# Design review: a minibinder for a DUF6265 protein

The target was a DUF6265 domain-containing protein from Microbulbifer sp. GL-2.

Target sequence: MSDLGWLEGNWYFETDKLKVIEHWERISPKTLEGNGLTKSTRSGDIISSETLRLVEMSGEIFYVAKVKSNDFPVPFKLVQCSSRHAGFENVNHDFPKKLIYQLVDANHIDVFVSGEKEKEFTMKYTRMNDI

Starting binder sequence: MKEEAYKELEEFAEEASKSDDIDLQIMAFLLLRFVKRMKKKGKEVSEKDLLKIIKILKKYGFKNKEEKEEALDQLLDILVKINQ

Predicted starting complex, target first:
């Protein structure tokens, strides 16, 4: 079974305008739970909030995102996996089309988001450490 | 009427996604996601709010640095509002 344990922890990406935070924690052998926040760097106001789950069901792994309040969950299926790579495709072929997590090193992951085309943008996360 | 405004927003978001500015790419993605979700739900964004967004985007464009920074700040304020 694929181990996506390298996602565990707190990750951030920050610019002068935006701060993006993503959290993952393992709650069982087959489930990671997480959340994502996008905030204004200047004011701290939240402009996007999501709950996230990685769940293994019937030998498949699903990345499930739900935007805050009354939105339907958006499921992505794990279609490509290695020790440093996890590619997810929208099961309904809807927007966004793909999410690709690439482990760069122990403290950095790149997340590629594809909207209507193959690649839309990349978030370059840094692991949040107290040290 | 409103369909034309949604089409303008989608066209802007797609053009903005081609930018090499990561703030613009992320904000355009979030705006496009919002528009698509509102259309799927059959809920209407108020015409006033749509016209305000379009006016900001058209007025400032993204051709010079100062106007781009102003447009990003206005987009940020809009995204805060629609998230509430």

All structures and binding outcomes here were predicted by computation, not measured.

## Candidate 1

The binder received isoleucine in place of both Leu30 and Leu76, and aspartate in place of Arg33. Leu30 had rested against target Ile47 and Ser48, and Leu76 against target Ser40 and Ile47. Arg33 had touched target Phe95 and bonded with Ser48 and Glu50.

For this variant, binding was expected to be stronger than the starting design's, and it became the reference. Ile30 additionally reached target Thr38, Ile76 shifted to target Lys17 and Leu18, and Asp33 only grazed the surface. The branched side chains may have fitted better, though no single change could be credited.

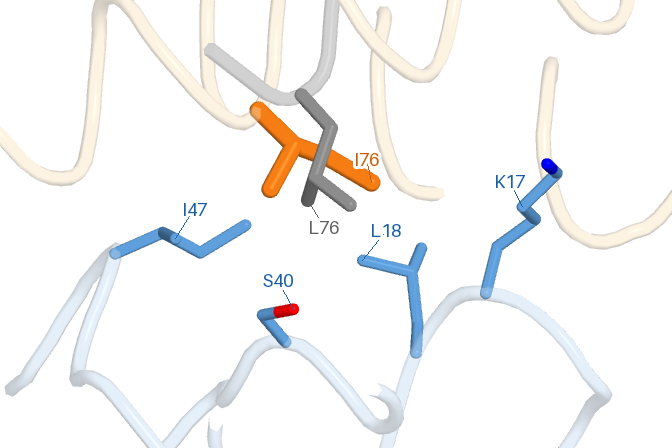
Isoleucine (orange) in place of binder Leu76 (gray), with target Lys17, Leu18, Ser40 and Ile47 (blue). Throughout, dashed lines are the polar contacts of just the one model drawn; a bond that most other predictions lack is treated as absent in the text.

## Candidate 2

Leucine went in place of binder Arg37, arginine in place of Lys41, and glutamate in place of Ile76. The old residues had touched, respectively, target Val67, Asn70 and Asp71, and Lys17 and Leu18.

With these changes, the binder was expected to bind far less tightly, and no reliable complex emerged. Putting a charge against target Leu18 was one plausible cost.

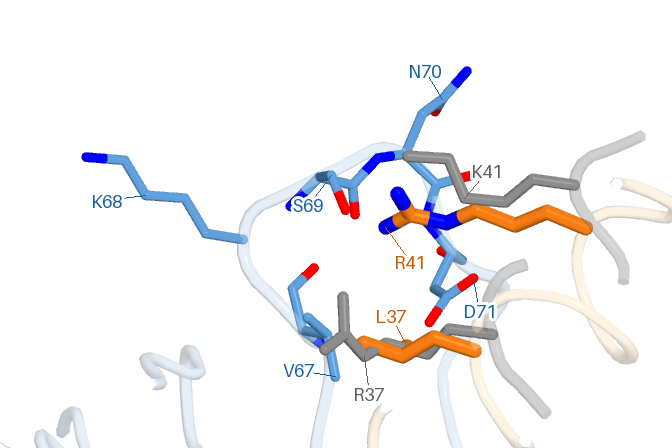
Leucine and arginine in place of binder Arg37 and Lys41, overlaid on the reference pose near target Val67, Asn70 and Asp71.

## Candidate 3

This candidate had lysine in place of binder Glu14, which had brushed target Lys117, and valine in place of Leu79, which had leaned on target Ile47.

The prediction came out far worse than the reference, with the binder's position uncertain. Valine may have been too short to cover Ile47, and the new lysine may have repelled the target's lysines.

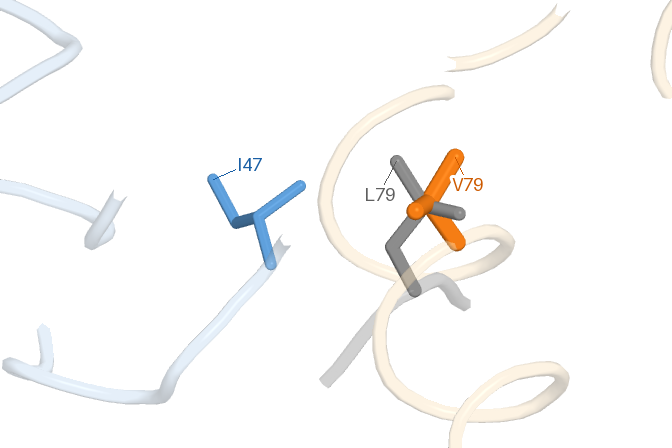
Valine in place of binder Leu79, beside target Ile47.

## Candidate 4

The changes were tryptophan in place of binder Ala13 and asparagine in place of Asp23. Ala13 had touched target Lys119, while Asp23 had hydrogen-bonded to target Thr15 and lain against Lys17.

Assuming the binder acquired both, the complex was predicted to be less stable. Trp13 added contact with target Phe95, and Asn23 bonded to target Thr15 and Asp16. However, binder Ser17 lost its bond to the backbone of target Glu120, and binder Glu69 came close to the like-charged target Asp16. The bulky ring may have nudged the binder out of position.

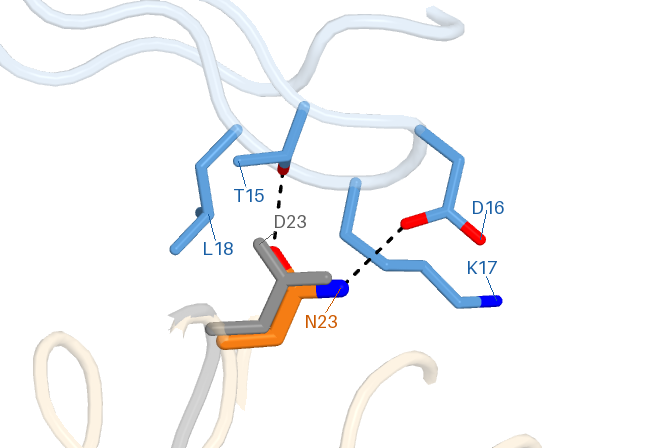
Asparagine in place of binder Asp23, with target Thr15, Asp16, Lys17 and Leu18.

## Candidate 5

Alanine was put in place of both binder Val35 and Ile76, and tyrosine in place of Arg37. Val35 had made no lasting target contact, Arg37 had touched target Val67, and Ile76 had covered target Lys17 and Leu18.

Against the reference, this candidate likely lost on binding by a wide margin, and it could not be placed reliably. Alanine, like glutamate earlier, may have deprived Leu18 of a nonpolar partner, though both candidates also removed Arg37.

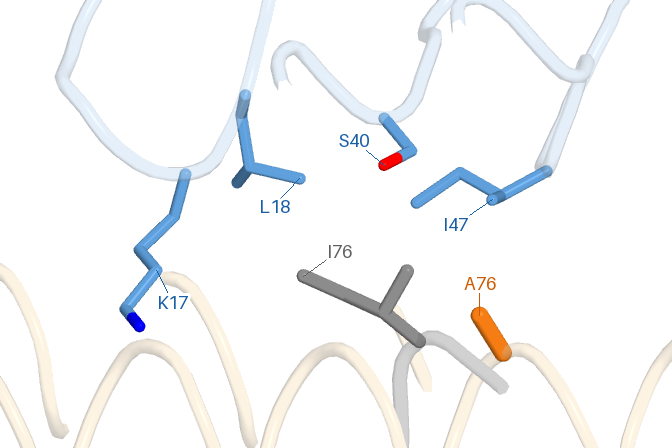
Alanine in place of binder Ile76, overlaid on the reference pose with target Lys17, Leu18, Ser40 and Ile47.

## Candidate 6

Aspartate stood in place of binder Glu14, at the edge of target Lys117, and methionine in place of Asp73, which had formed a salt bridge with target Lys17.

For this pair, binding was expected to be much weaker than the reference's, and the model settled on no clear arrangement. Methionine could not pair with a positive charge, making the missing bridge a likely contributor.

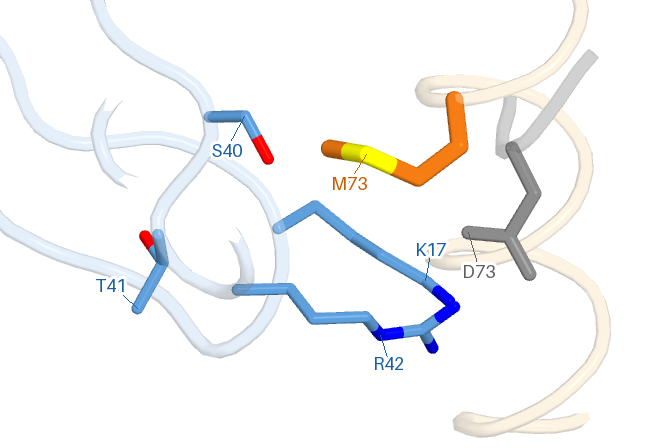
Methionine in place of binder Asp73, overlaid on the reference pose near target Lys17 and Arg42.

## Candidate 7

The binder took lysine in place of Gln25, methionine in place of Leu79, and histidine in place of Asn83. Gln25 had rested on target Phe121. The other two had touched target Ile47, with Asn83 also bonding to its backbone.

With all three, the binder was expected to bind less tightly. Lys25 kept Phe121 and bonded to the backbone of target Glu120, which binder Ser17 released. Met79 kept Ile47, while His83 spread along target Ile46 to Ser48 and bonded to Ser49. These contacts did not explain the decline.

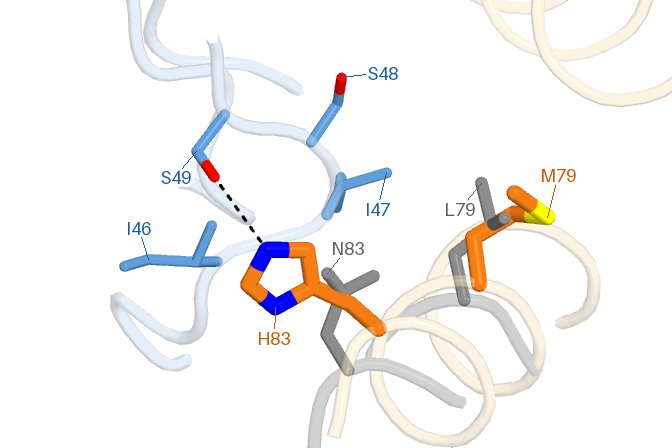
Histidine and methionine in place of binder Asn83 and Leu79, along target Ile46 to Ser49.

## Candidate 8

Valine went in place of binder Ser17, whose hydrogen bonds had reached the backbone of target Glu118 and Glu120. Methionine went in place of Leu72, which had skimmed target Lys17.

The computed result was far worse than the reference. Val17 lay against target Phe95 and Lys119, and Met72 reached target Leu18. Binder Glu10 lost its salt bridge to Lys119, and binder Asn83 its bond to target Ile47. The new nonpolar contacts apparently did not repay the lost polar ones.

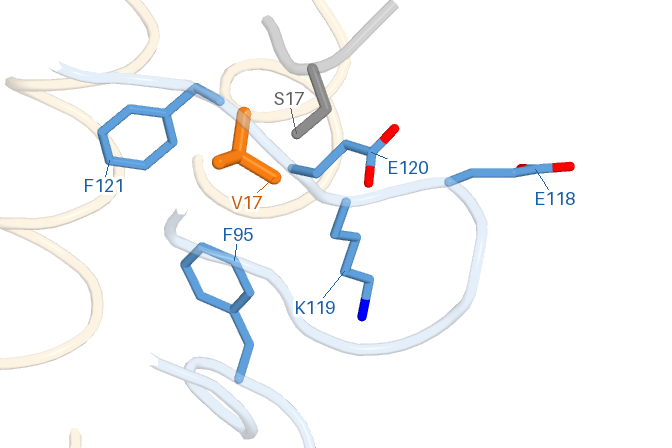
Valine in place of binder Ser17, with target Phe95 and Glu118 to Phe121.

## Candidate 9

This candidate carried threonine in place of binder Ile22 and glutamate in place of Asp23. Ile22 had sat against target Phe13 and Phe121, and Asp23 against target Thr15 and Lys17.

Assuming both changes, the complex was predicted to be much less stable, and its geometry was unresolved. Smaller, polar threonine probably covered the aromatic rings poorly, and the longer acid may have missed the hydrogen bond to Thr15.

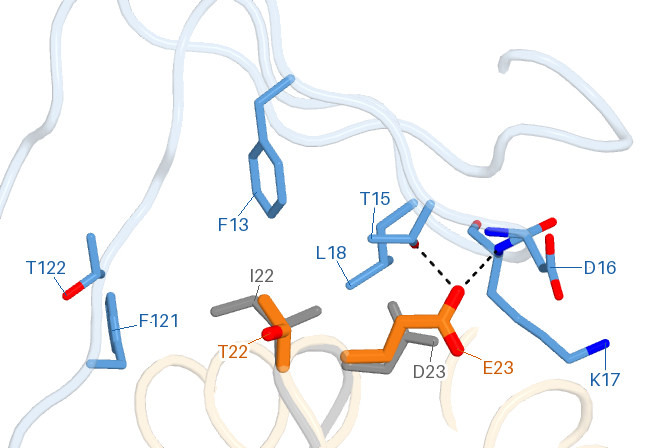
Glutamate and threonine in place of binder Asp23 and Ile22, near target Phe13, Thr15, Lys17 and Phe121.

## Candidate 10

Lysine was tried in place of binder Ser17, with glutamine in place of Arg37. Ser17 had bonded to the backbone of target Glu118 and Glu120, and Arg37 had touched target Val67.

Against the reference, the pair likely lost heavily on binding, with no dependable placement. Lysine, like valine, may have been too large at position 17. Glutamine also removed a positive charge near target Asp71.

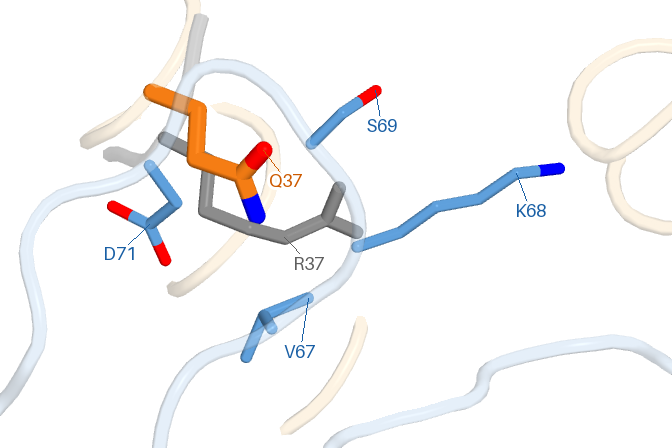
Glutamine in place of binder Arg37, with target Val67, Lys68, Ser69 and Asp71.

## Candidate 11

The binder had glutamine in place of both Glu10 and Lys41, and aspartate in place of Leu79. Glu10 had formed a salt bridge with target Lys119, Lys41 had touched target Asn70 and Asp71, and Leu79 had met target Ile47.

For this variant, much weaker binding was expected, and the complex remained ill-defined. Giving up a charge pair and setting an acid against nonpolar Ile47 could each have hurt.

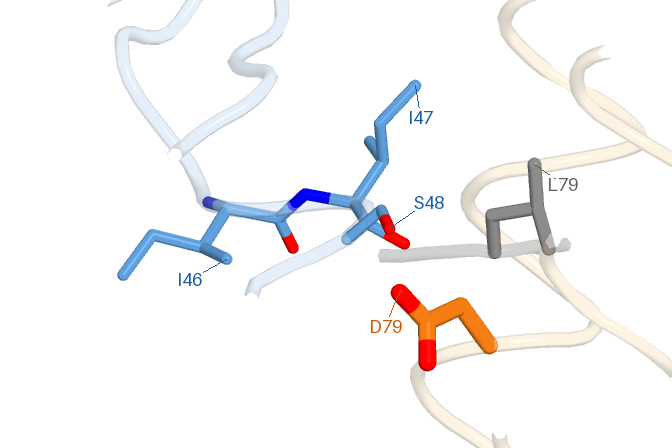
Aspartate in place of binder Leu79, overlaid on the reference pose beside target Ile46, Ile47 and Ser48.

## Candidate 12

Methionine went in place of binder Ile26, which had touched target Phe13 and Leu18. Histidine went in place of Asn83, which had lain against target Ile47 and bonded to its backbone.

With these two, the binder was expected to bind more tightly, and it became the reference. Met26 kept both partners and reached target Phe121, while His83 lay along target Ile46 to Ser48. Binder Phe29 regained contact with target Val113, although binder Ser17 lost its bond to target Glu120. Flexible methionine may have filled the aromatic patch better. His83 had also appeared in candidate 7, so its own contribution stayed uncertain.

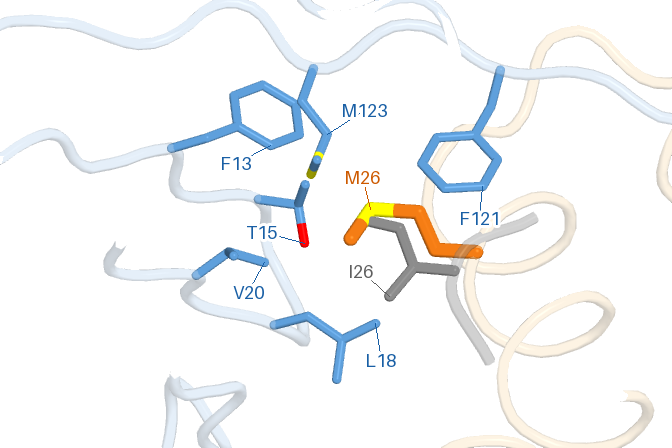
Methionine in place of binder Ile26, among target Phe13, Leu18, Val20, Phe121 and Met123.

## Candidate 13

The changes were glutamine in place of binder Phe34, histidine in place of Lys41, and isoleucine in place of Val80. In the reference, only Val80 had made a steady contact, with target Asp45.

The prediction fell far below the reference. Gln34 bonded to the backbone of target Ile47, His41 touched target Phe72, and Ile80 kept Asp45. Binder Phe29 slipped off target Val113 and Ser114. Phe34 may have supported the binder's own fold, which a polar replacement could have loosened.

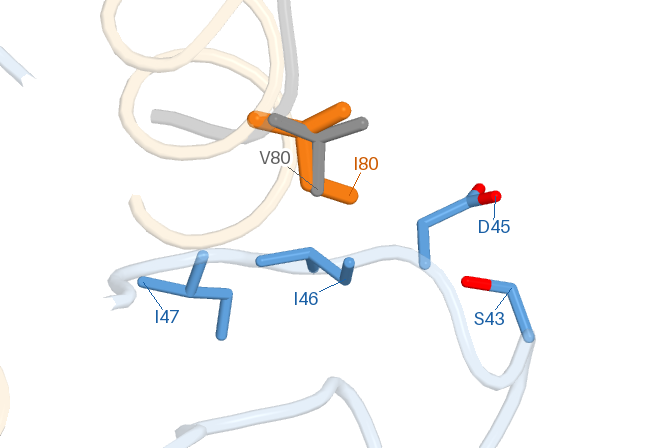
Isoleucine in place of binder Val80, near target Ser43, Asp45, Ile46 and Ile47.

## Candidate 14

Isoleucine stood in place of binder Glu14, arginine in place of Ile30, and aspartate in place of Lys36. Glu14 had lightly touched target Lys119, and Ile30 target Leu18, Thr38 and Ile47. Lys36 had formed a salt bridge with target Asp94.

Assuming these changes, the complex was predicted to be less stable. Ile14 met target Lys117 and Lys119, Arg30 bonded to target Ser48, and Asp36 bonded to target His93. The Asp94 bridge disappeared, binder Ile22 left target Phe121, and binder Met26 left target Leu18. Those losses may have outweighed the new bonds.

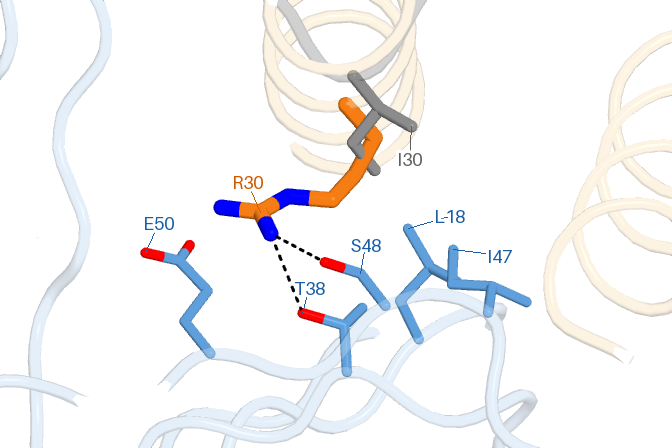
Arginine in place of binder Ile30, with target Leu18, Thr38, Ile47, Ser48 and Glu50.

## Candidate 15

The binder received lysine in place of Gln25, leucine in place of Met27, and isoleucine in place of Val80. Gln25 had touched target Phe121 and Val80 target Asp45, while Met27 had lacked a consistent partner.

Against the reference, this set likely lost on binding. Leu27 reached target Leu18 and Ile47, and Ile80 added Ile47. Lys25 bonded to the backbone of target Glu120 but left Phe121, and binder Ile22 lost target Phe13. As in candidate 7, lysine's new bond may have pulled the binder from a better fit.

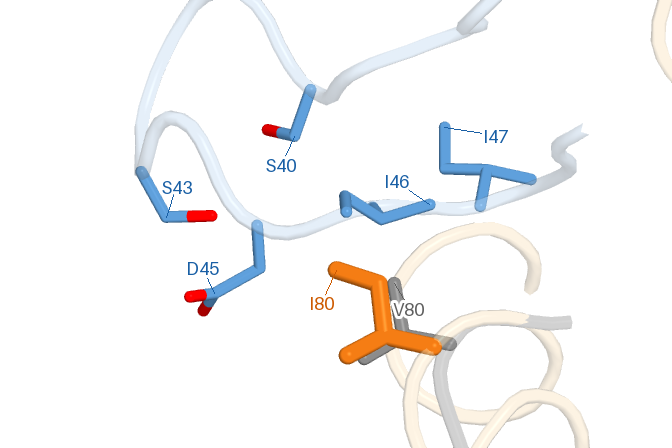
Isoleucine in place of binder Val80, with target Ser40, Asp45 and Ile47.

## Candidate 16

Alanine went in place of binder Val35, which had no regular target partner, and isoleucine in place of Val80, which had touched target Asp45.

For this variant, binding was expected to be far weaker than the reference's, with no trustworthy arrangement of the chains. Contacts offered little explanation, though trimming Val35 may have weakened the binder's core, here and in candidate 5.

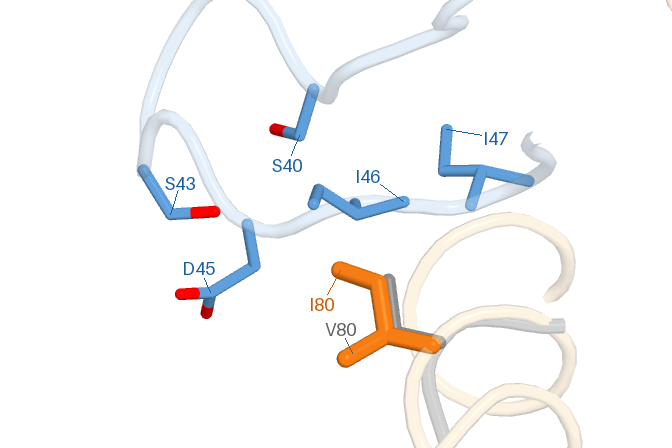
Isoleucine in place of binder Val80, beside target Ser43 and Asp45 to Ile47.

## The resulting design

Candidate 12 was the best overall, carrying Met26, Ile30, Asp33, Ile76 and His83. It was predicted to bind far better than the starting design, with a confidently modelled interface.

Final binder sequence: MKEEAYKELEEFAEEASKSDDIDLQMMAFILLDFVKRMKKKGKEVSEKDLLKIIKILKKYGFKNKEEKEEALDQLIDILVKIHQ

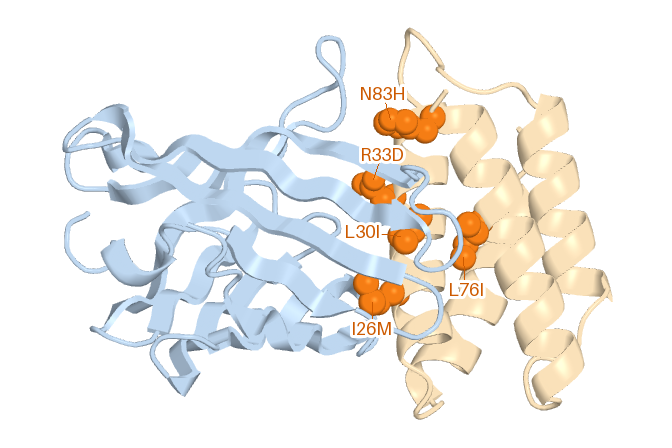
The final complex, with the target pale blue, the binder pale orange and side chains changed from the start as orange spheres.

## What the target wanted

The predictions favored nonpolar cover for the target's exposed strands. The binder's second helix set Ile22, Met26 and aromatic Phe29 across target Phe13, Leu18, Phe95 and Phe121, with neutral Gln25 alongside. Its fourth helix laid aliphatic Ile76 and Leu79, together with His83, along target Ile47.

Around these patches, they favored complementary charges: binder Glu69 and Asp73 facing target Lys17, Glu10 facing target Lys119, Lys36 facing target Asp94, and Arg37 facing target Asp71. Short polar side chains suited binder positions 17 and 23.

They disfavored candidates that put small or polar residues at binder positions 22, 76 or 79, enlarged Ser17 or Val80, removed those charge pairs, or replaced Arg37. Phe34 and Val35 also seemed worth keeping despite lacking steady target contacts. Because changes always came in groups, each preference remained an inference, and extra contacts alone did not signal stronger predicted binding.